Scientist: A tyrosine on a helix of the target sits beside an isoleucine, near a sheet with exposed hydrophobic side chains. The protein belongs to the SmpA/OmlA family, from Pseudomonadota.

Target sequence: MRIEPFFAAVLLSACGAAENLQQATTMDMIERQVRMPKEALALTRYSRFYTAAKSGEVIGTYVASAHNDLPVGQRRWVKDIYHLPAIDDGGCFIVNVIFDPKTNRVTQAFCNGVA

Starting minibinder: LIEYLLSYGATLSGRRFKKLYKFYRRWIRSILNNGSLSDKEKAESARTAVSAWRAEIEDWTEPPYKIFIKVLDIILDFLAGIIN

In silico complex, binder last:
């Protein structure tokens, strides 16, 4: 298969669009399934950050305020675990979510601890 | 036992290590404190979390982190004993 520079740019754009669609599909799947912890706010009250870990799990970190220029109710896929919100405490102001893409299941949803 | 062994990691430095430590310690603690899980279910879920953590740092070469990888391996052996 021969790829000229123009066709290579088109193929690279299609790969980025497919990755964005896969990320959006994954976030939708998580948000349809997740059971927020009892003391947490409704899902839509959080700015919501997602990434994939090296081992393949998808990690969500939800913040009950605007964070990193992401408004409440909006979501964003970030580059890696190091770009997730790094808040240590806050109880249910911060919600952590684990999704297993092999089973398509949210396996954990839990608040941060308190200091 | 698991939380005692993990407390060694609280003494380690490094911005990336500390972010991982805070996240994975929270995930593991959430599993261990889940009163709805049997000991075997806790061990299976904890094995997933510890294995994921090990995968994040398995190629780190600095001696304190290599020691911490051995701590994670000890925890994995302990969990395997509970599962089997």
């Amino acid at each position: 298969m021969r790829i000229e520079p123009f066709f290579a740019a088109v193929l690279l754009s299609a790969c980025g669009a497919a990755e964005n669609l896969q990320q959006a599909t994954t976030m939708d799947m998580i948000e349809r399934q997740v059971r927020m912890p009892k003391e947490a706010l409704a899902l839509t009250r959080y700015s919501r950050f997602y990434t994939a870990a090296k081992s393949g799990e998808v990690i969500g970190t939800y913040v009950a305020s605007a964070h990193n220029d992401l408004p409440v109710g909006q979501r964003r896929w970030v580059k890696d675990i190091y770009h997730l919100p790094a808040i240590d405490d806050g109880g249910c102001f911060i919600v952590n979510v684990i999704f297993d893409p092999k089973t398509n299941r949210v396996t954990q949803a839990f608040c941060n601890g308190v200091a | 036992l698991i939380e005692y062994l993990l407390s060694y990691g609280a003494t380690l430095s490094g911005r990336r290590f500390k972010k991982l430590y805070k996240f994975y310690r929270r995930w593991i603690r959430s599993i261990l404190n889940n009163g709805s899980l049997s000991d075997k279910e806790k061990a299976e879920s904890a094995r997933t979390a510890v294995s994921a953590w090990r995968a994040e740092i398995e190629d780190w070469t600095e001696p304190p982190y290599k020691i911490f990888i051995k701590v994670l391996d000890i925890i994995l052996d302990f969990l395997a004993g509970i599962i089997n």

How do they meet?

Colleague: The binder's second helix runs from that tyrosine, Y82, across the target's I59, I98 and F110, while its third helix reaches target K54. All structures and outcomes here are predictions about the interface, untested by experiment. Each step mutates the template, the best binder so far.

Scientist: Take L20R, S30D and A55S. Binder L20 rests on target I81 and Y82, S30 on F110, and A55 grazes K54 and S55.

Colleague: That is computed to be strongly unfavorable. R20 and D30 find no stable partners, S55 of the binder remains peripheral, and the pose shifts, costing hydrogen bonds to target Y82. Charges facing hydrophobic surface are a likely cause.

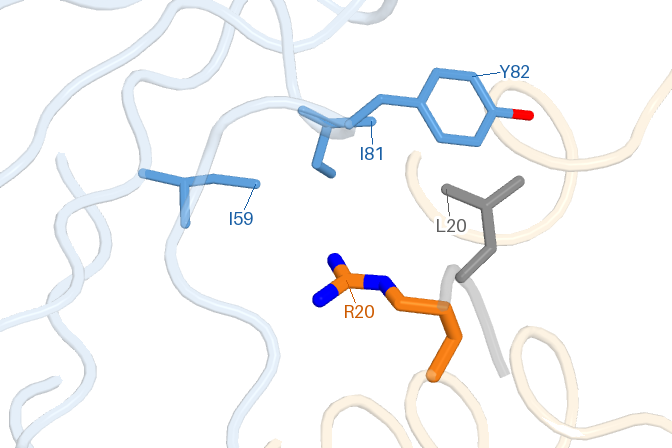
L20R near target I59, I81 and Y82, with the old side chain gray, the new one orange and target residues blue. In every panel, a dashed line is a polar contact in that particular model; the text follows the consensus of the predictions, so the two can differ.

Scientist: What about R16K and K19H? Both original residues touch and hydrogen-bond to target Y82, and K19 also meets A86.

Colleague: The pair is computed to be favorable and enters the template. K16 keeps only the packing. H19 lies against target I81, Y82 and A86 and bonds to the I81 backbone, so a ring may suit this niche. Binder W27 gains a hydrogen bond to target Q108, while K22 loses its salt bridge to D88.

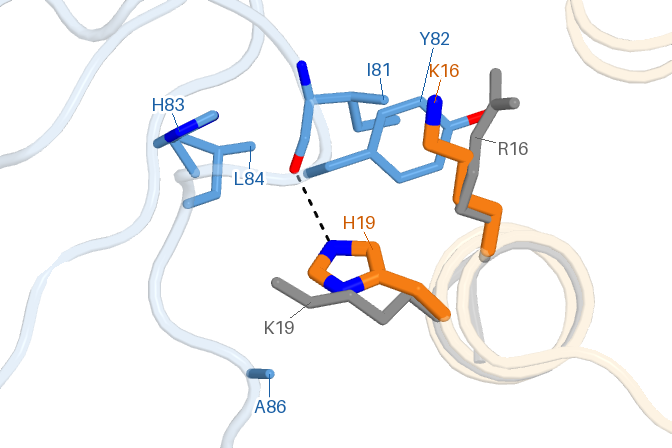
K19H and R16K near target I81, Y82 and A86.

Scientist: And F23R, S30D and E56A? F23 covers target I59, I81 and I98, S30 meets F110, and E56 hydrogen-bonds with K54.

Colleague: They are computed to be very unfavorable, leaving no reliable binding mode. Burying arginine among isoleucines is probably costly, though the other mutations could contribute.

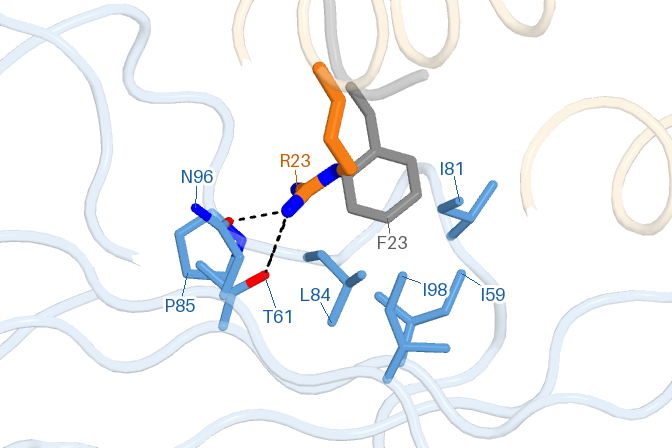
F23R near target I59, I81 and I98.

Scientist: Suppose E56A comes with K22M and R26K. Besides E56 holding target K54, K22 touches D88, and R26 engages D88, N96, F110 and N112.

Colleague: The computed effect is neutral, so the template stays. M22 lies along target A86, I87 and D88, and K26 bonds to N96, N112 and the I87 backbone. A56 hardly reaches target K54, suggesting those hydrogen bonds are dispensable or compensated.

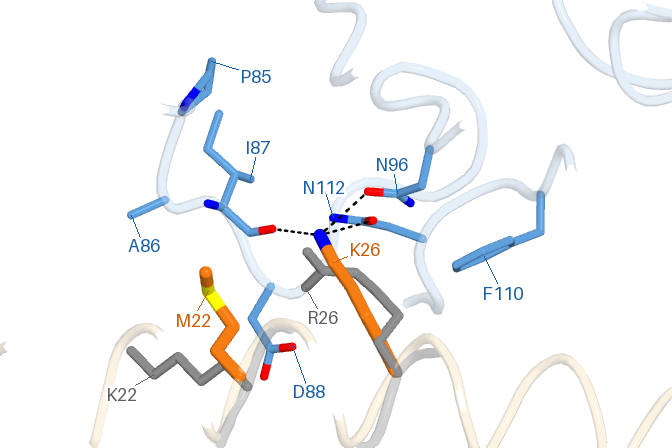
R26K and K22M near target A86, I87, D88, N96 and N112.

Scientist: How do L20F and A55L fare? L20 sits on target I81 and Y82, and A55 just brushes K54 and S55.

Colleague: Together they are computed to be unfavorable. F20 keeps the same partners, L55 presses on target K54 and S55, and binder W27 trades packing on Q108 for E57. The extra bulk may disturb the fit, but the contacts give no clear explanation.

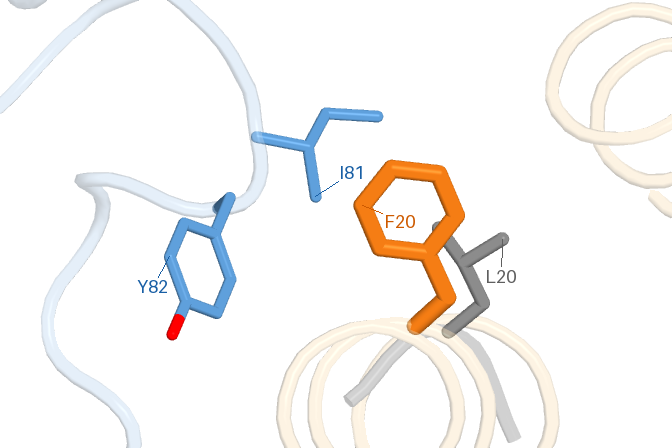
L20F beside target I81 and Y82.

Scientist: Consider K16R alone, where the lysine leans on target Y82.

Colleague: It is computed to make little difference and is not kept. Arginine leans there too, and binder S30 gains a hydrogen bond to target Q108. With position 16 indifferent to this swap, K19H likely supplied the earlier gain.

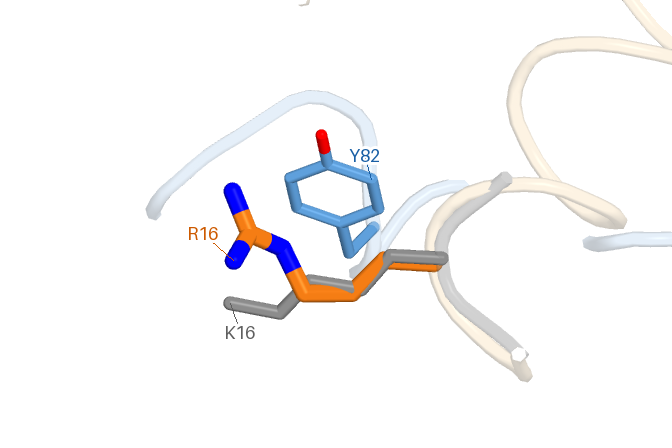
K16R beside target Y82.

Scientist: What of W27V? The tryptophan contacts target I98, Q108 and F110, with a hydrogen bond to Q108.

Colleague: This mutation is computed to be favorable and joins the template. Valine retains target I98 and F110 without Q108, and binder Y24 leaves I81. Lost contacts don't explain a gain, though the broad, rigid ring may have fitted awkwardly.

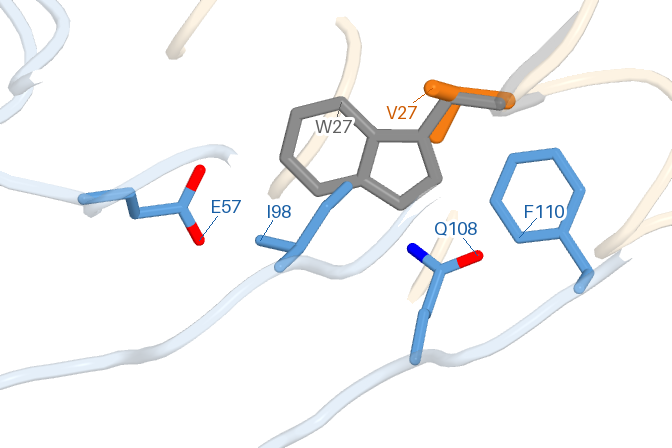
W27V near target E57, I98, Q108 and F110.

Scientist: Now R26F, A52E and E56G. R26 pairs with target D88 and meets F110 and N112, A52 skims S55 and E57, and E56 holds K54.

Colleague: With no dependable pose, the set is computed to be highly unfavorable. Phenylalanine cannot replace arginine's polar bonds, glutamate may repel target E57, and glycine can loosen a helix. Any of these could be responsible.

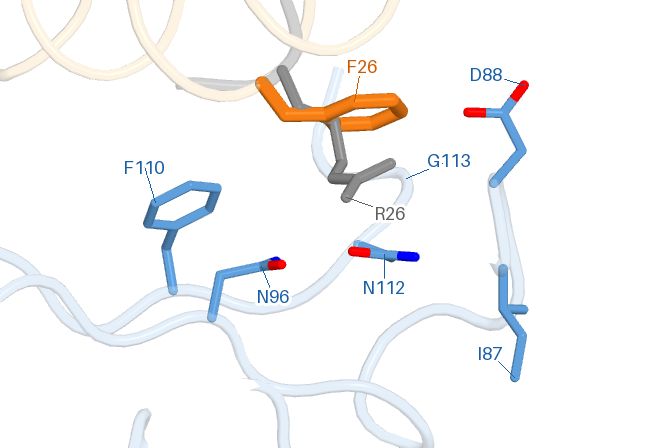
R26F, with the variant laid onto the earlier design's pose, near target D88, N96, F110 and N112.

Scientist: What happens with L1M, V27R and I74E? V27 touches target I98 and F110, while L1 and I74 have no steady hold on the target.

Colleague: This step is computed to be favorable, and all three carry forward. R27 keeps that packing, forms a salt bridge with target E57 and hydrogen-bonds to Q108. The salt bridge to target D88 passes from binder R26 to K22. Arginine's hydrocarbon stem and charged tip plausibly match this mixed surface, although M1 and E74, still without contacts, could help indirectly.

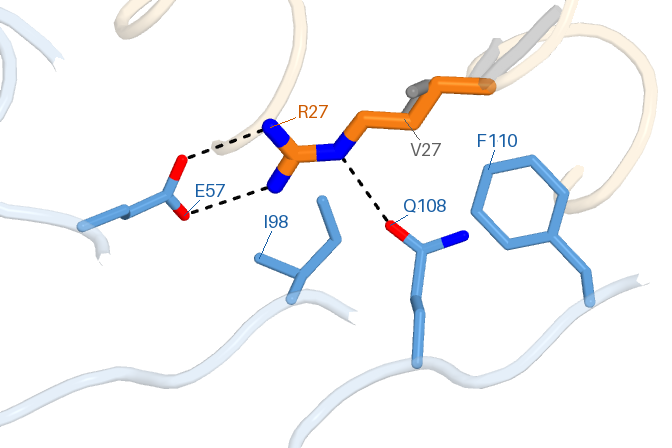
V27R near target E57, I98, Q108 and F110.

Scientist: Take K16R with H19L. K16 touches target Y82, and H19 nestles against I81, Y82 and A86, bonding to the I81 backbone.

Colleague: The result is computed to be about even, leaving the template unchanged. R16 stays on target Y82, and L19 keeps Y82 and A86 but loses I81. Covering this niche may matter more than the hydrogen bond.

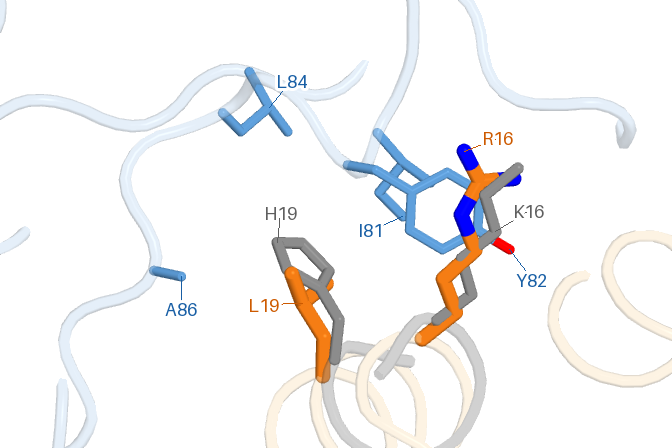
H19L and K16R near target I81, Y82 and A86.

Scientist: And K16I, L20F and E56Q? K16 meets target Y82, L20 meets I81 and Y82, and E56 bonds to the K54 backbone.

Colleague: That combination is computed to be markedly unfavorable. I16 and F20 keep their partners, and Q56 reaches target I81 and bonds to Y82. Binder H19, however, abandons both for D88. Crowding around the tyrosine may displace it, with no single mutation clearly responsible.

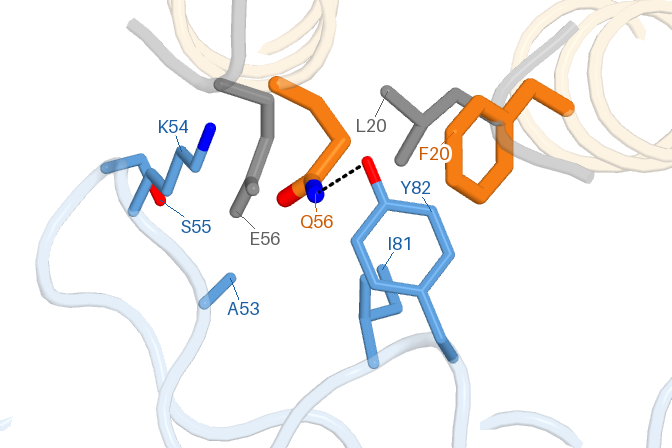
E56Q and L20F near target K54, I81 and Y82.

Scientist: How about R27K and I31G? R27 spans target E57, I98, Q108 and F110, and I31 rests on Q108.

Colleague: A strongly unfavorable change is computed, with no trustworthy pose. Lysine keeps the charge but offers less hydrogen bonding, while glycine removes packing and may weaken the helix. Since valine served at 27, I31G is suspect, but it isn't isolated.

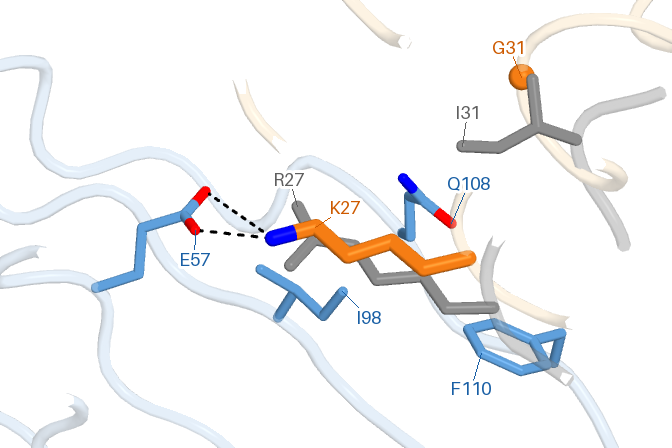
R27K and I31G near target E57, I98, Q108 and F110.

Scientist: Consider H19Y and K22R. H19 occupies the niche by target I81, Y82 and A86, and K22 pairs with D88.

Colleague: They are computed to be neutral and are left out. Y19 reproduces the packing and backbone bond, and R22 the salt bridge, so similar chemistry seems to do the same job.

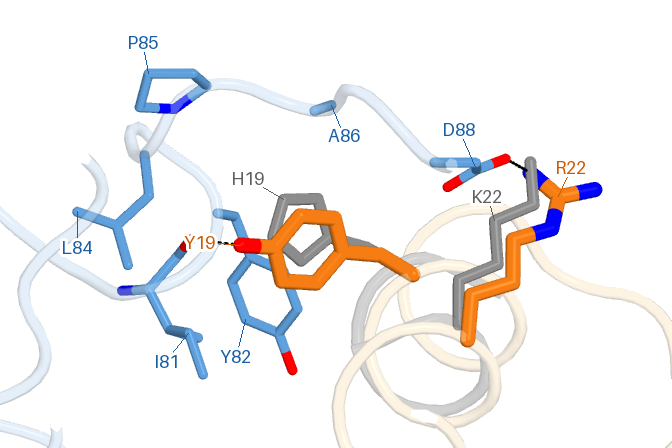
H19Y and K22R near target I81, Y82, A86 and D88.

Scientist: What about K22E and A55V? K22 has that salt bridge to target D88, and A55 touches target S55.

Colleague: Little change is computed, and the template stands. V55 meets target K54. E22 puts like charges together at target D88, but binder R26 takes over the salt bridge while leaving F110, perhaps cushioning the reversal.

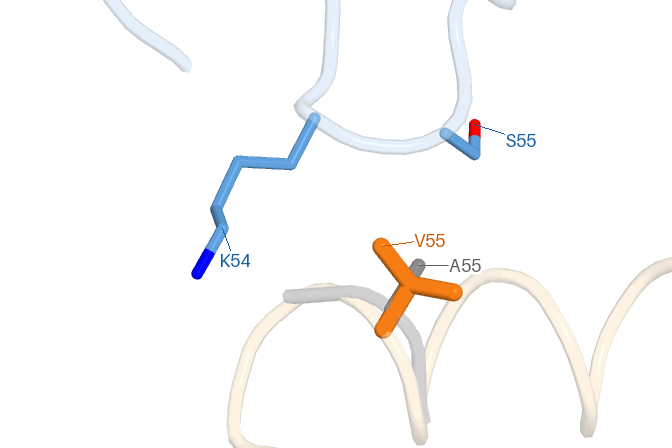
A55V near target K54 and S55.

Scientist: And K16R with R47Y? K16 lies on target Y82, while R47 has no lasting target contact.

Colleague: This too is computed to be neutral, so neither is adopted. R16 keeps the packing and Y47 finds no partner, consistent with an essentially unchanged interface.

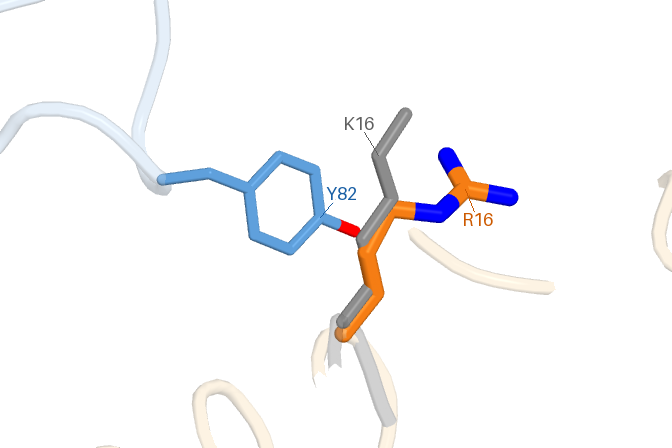
K16R next to target Y82.

Scientist: Take R26S, I31L and E56N. R26 touches target F110 and bonds to N112, I31 meets Q108, and E56 holds K54.

Colleague: These are computed to be unfavorable. L31 keeps target Q108, but S26 and N56 only skim the surface, probably because they are too short. Binder R25 replaces K22 as the salt-bridge partner of target D88.

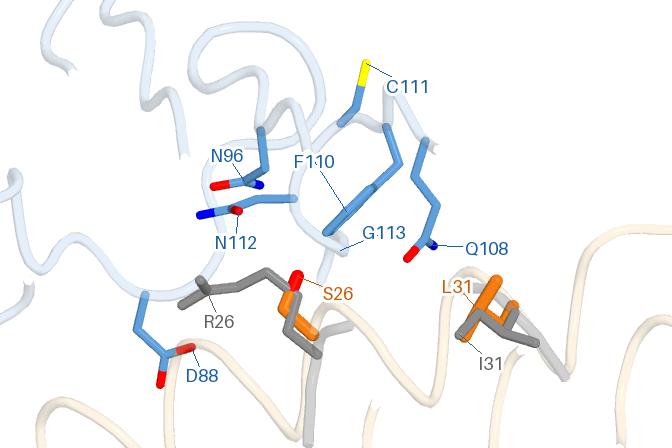
R26S and I31L near target Q108, F110 and N112.

Scientist: Which design comes out best overall?

Colleague: The template carrying L1M, R16K, K19H, W27R and I74E. Its modelled interface is confident and predicted to be far better than the starting one.

Its sequence: MIEYLLSYGATLSGRKFKHLYKFYRRRIRSILNNGSLSDKEKAESARTAVSAWRAEIEDWTEPPYKIFIKVLDEILDFLAGIIN

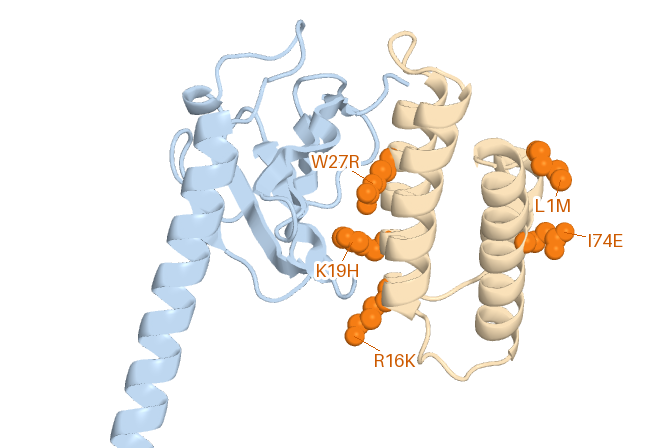
The final complex, with the target pale blue, the binder pale orange and side chains differing from the start as orange spheres.

Scientist: So what does this target want from a binder?

Colleague: The predictions favor a helix with a hydrophobic center and long polar side chains around it. Binder L20 covers target I81 and Y82, and F23 covers I59 and I98. Beside them, histidine, tyrosine or leucine serves at 19, and lysine or arginine at 16. Position 27 does better with valine than tryptophan, and the best design has arginine there, reaching across target I98 and F110 to E57 and Q108. Position 26 appears to need a long, positive hydrogen-bond donor for target N112. Binder S30 and I31 cover target F110 and Q108, while E56 and D59 hold K54. Position 22 is forgiving.

The predictions argue against charge at 20, 23 or 30, phenylalanine at 20, phenylalanine or serine at 26, and glycine in the contacting helices. Each warning comes from combined mutations, so the individual blame remains an inference.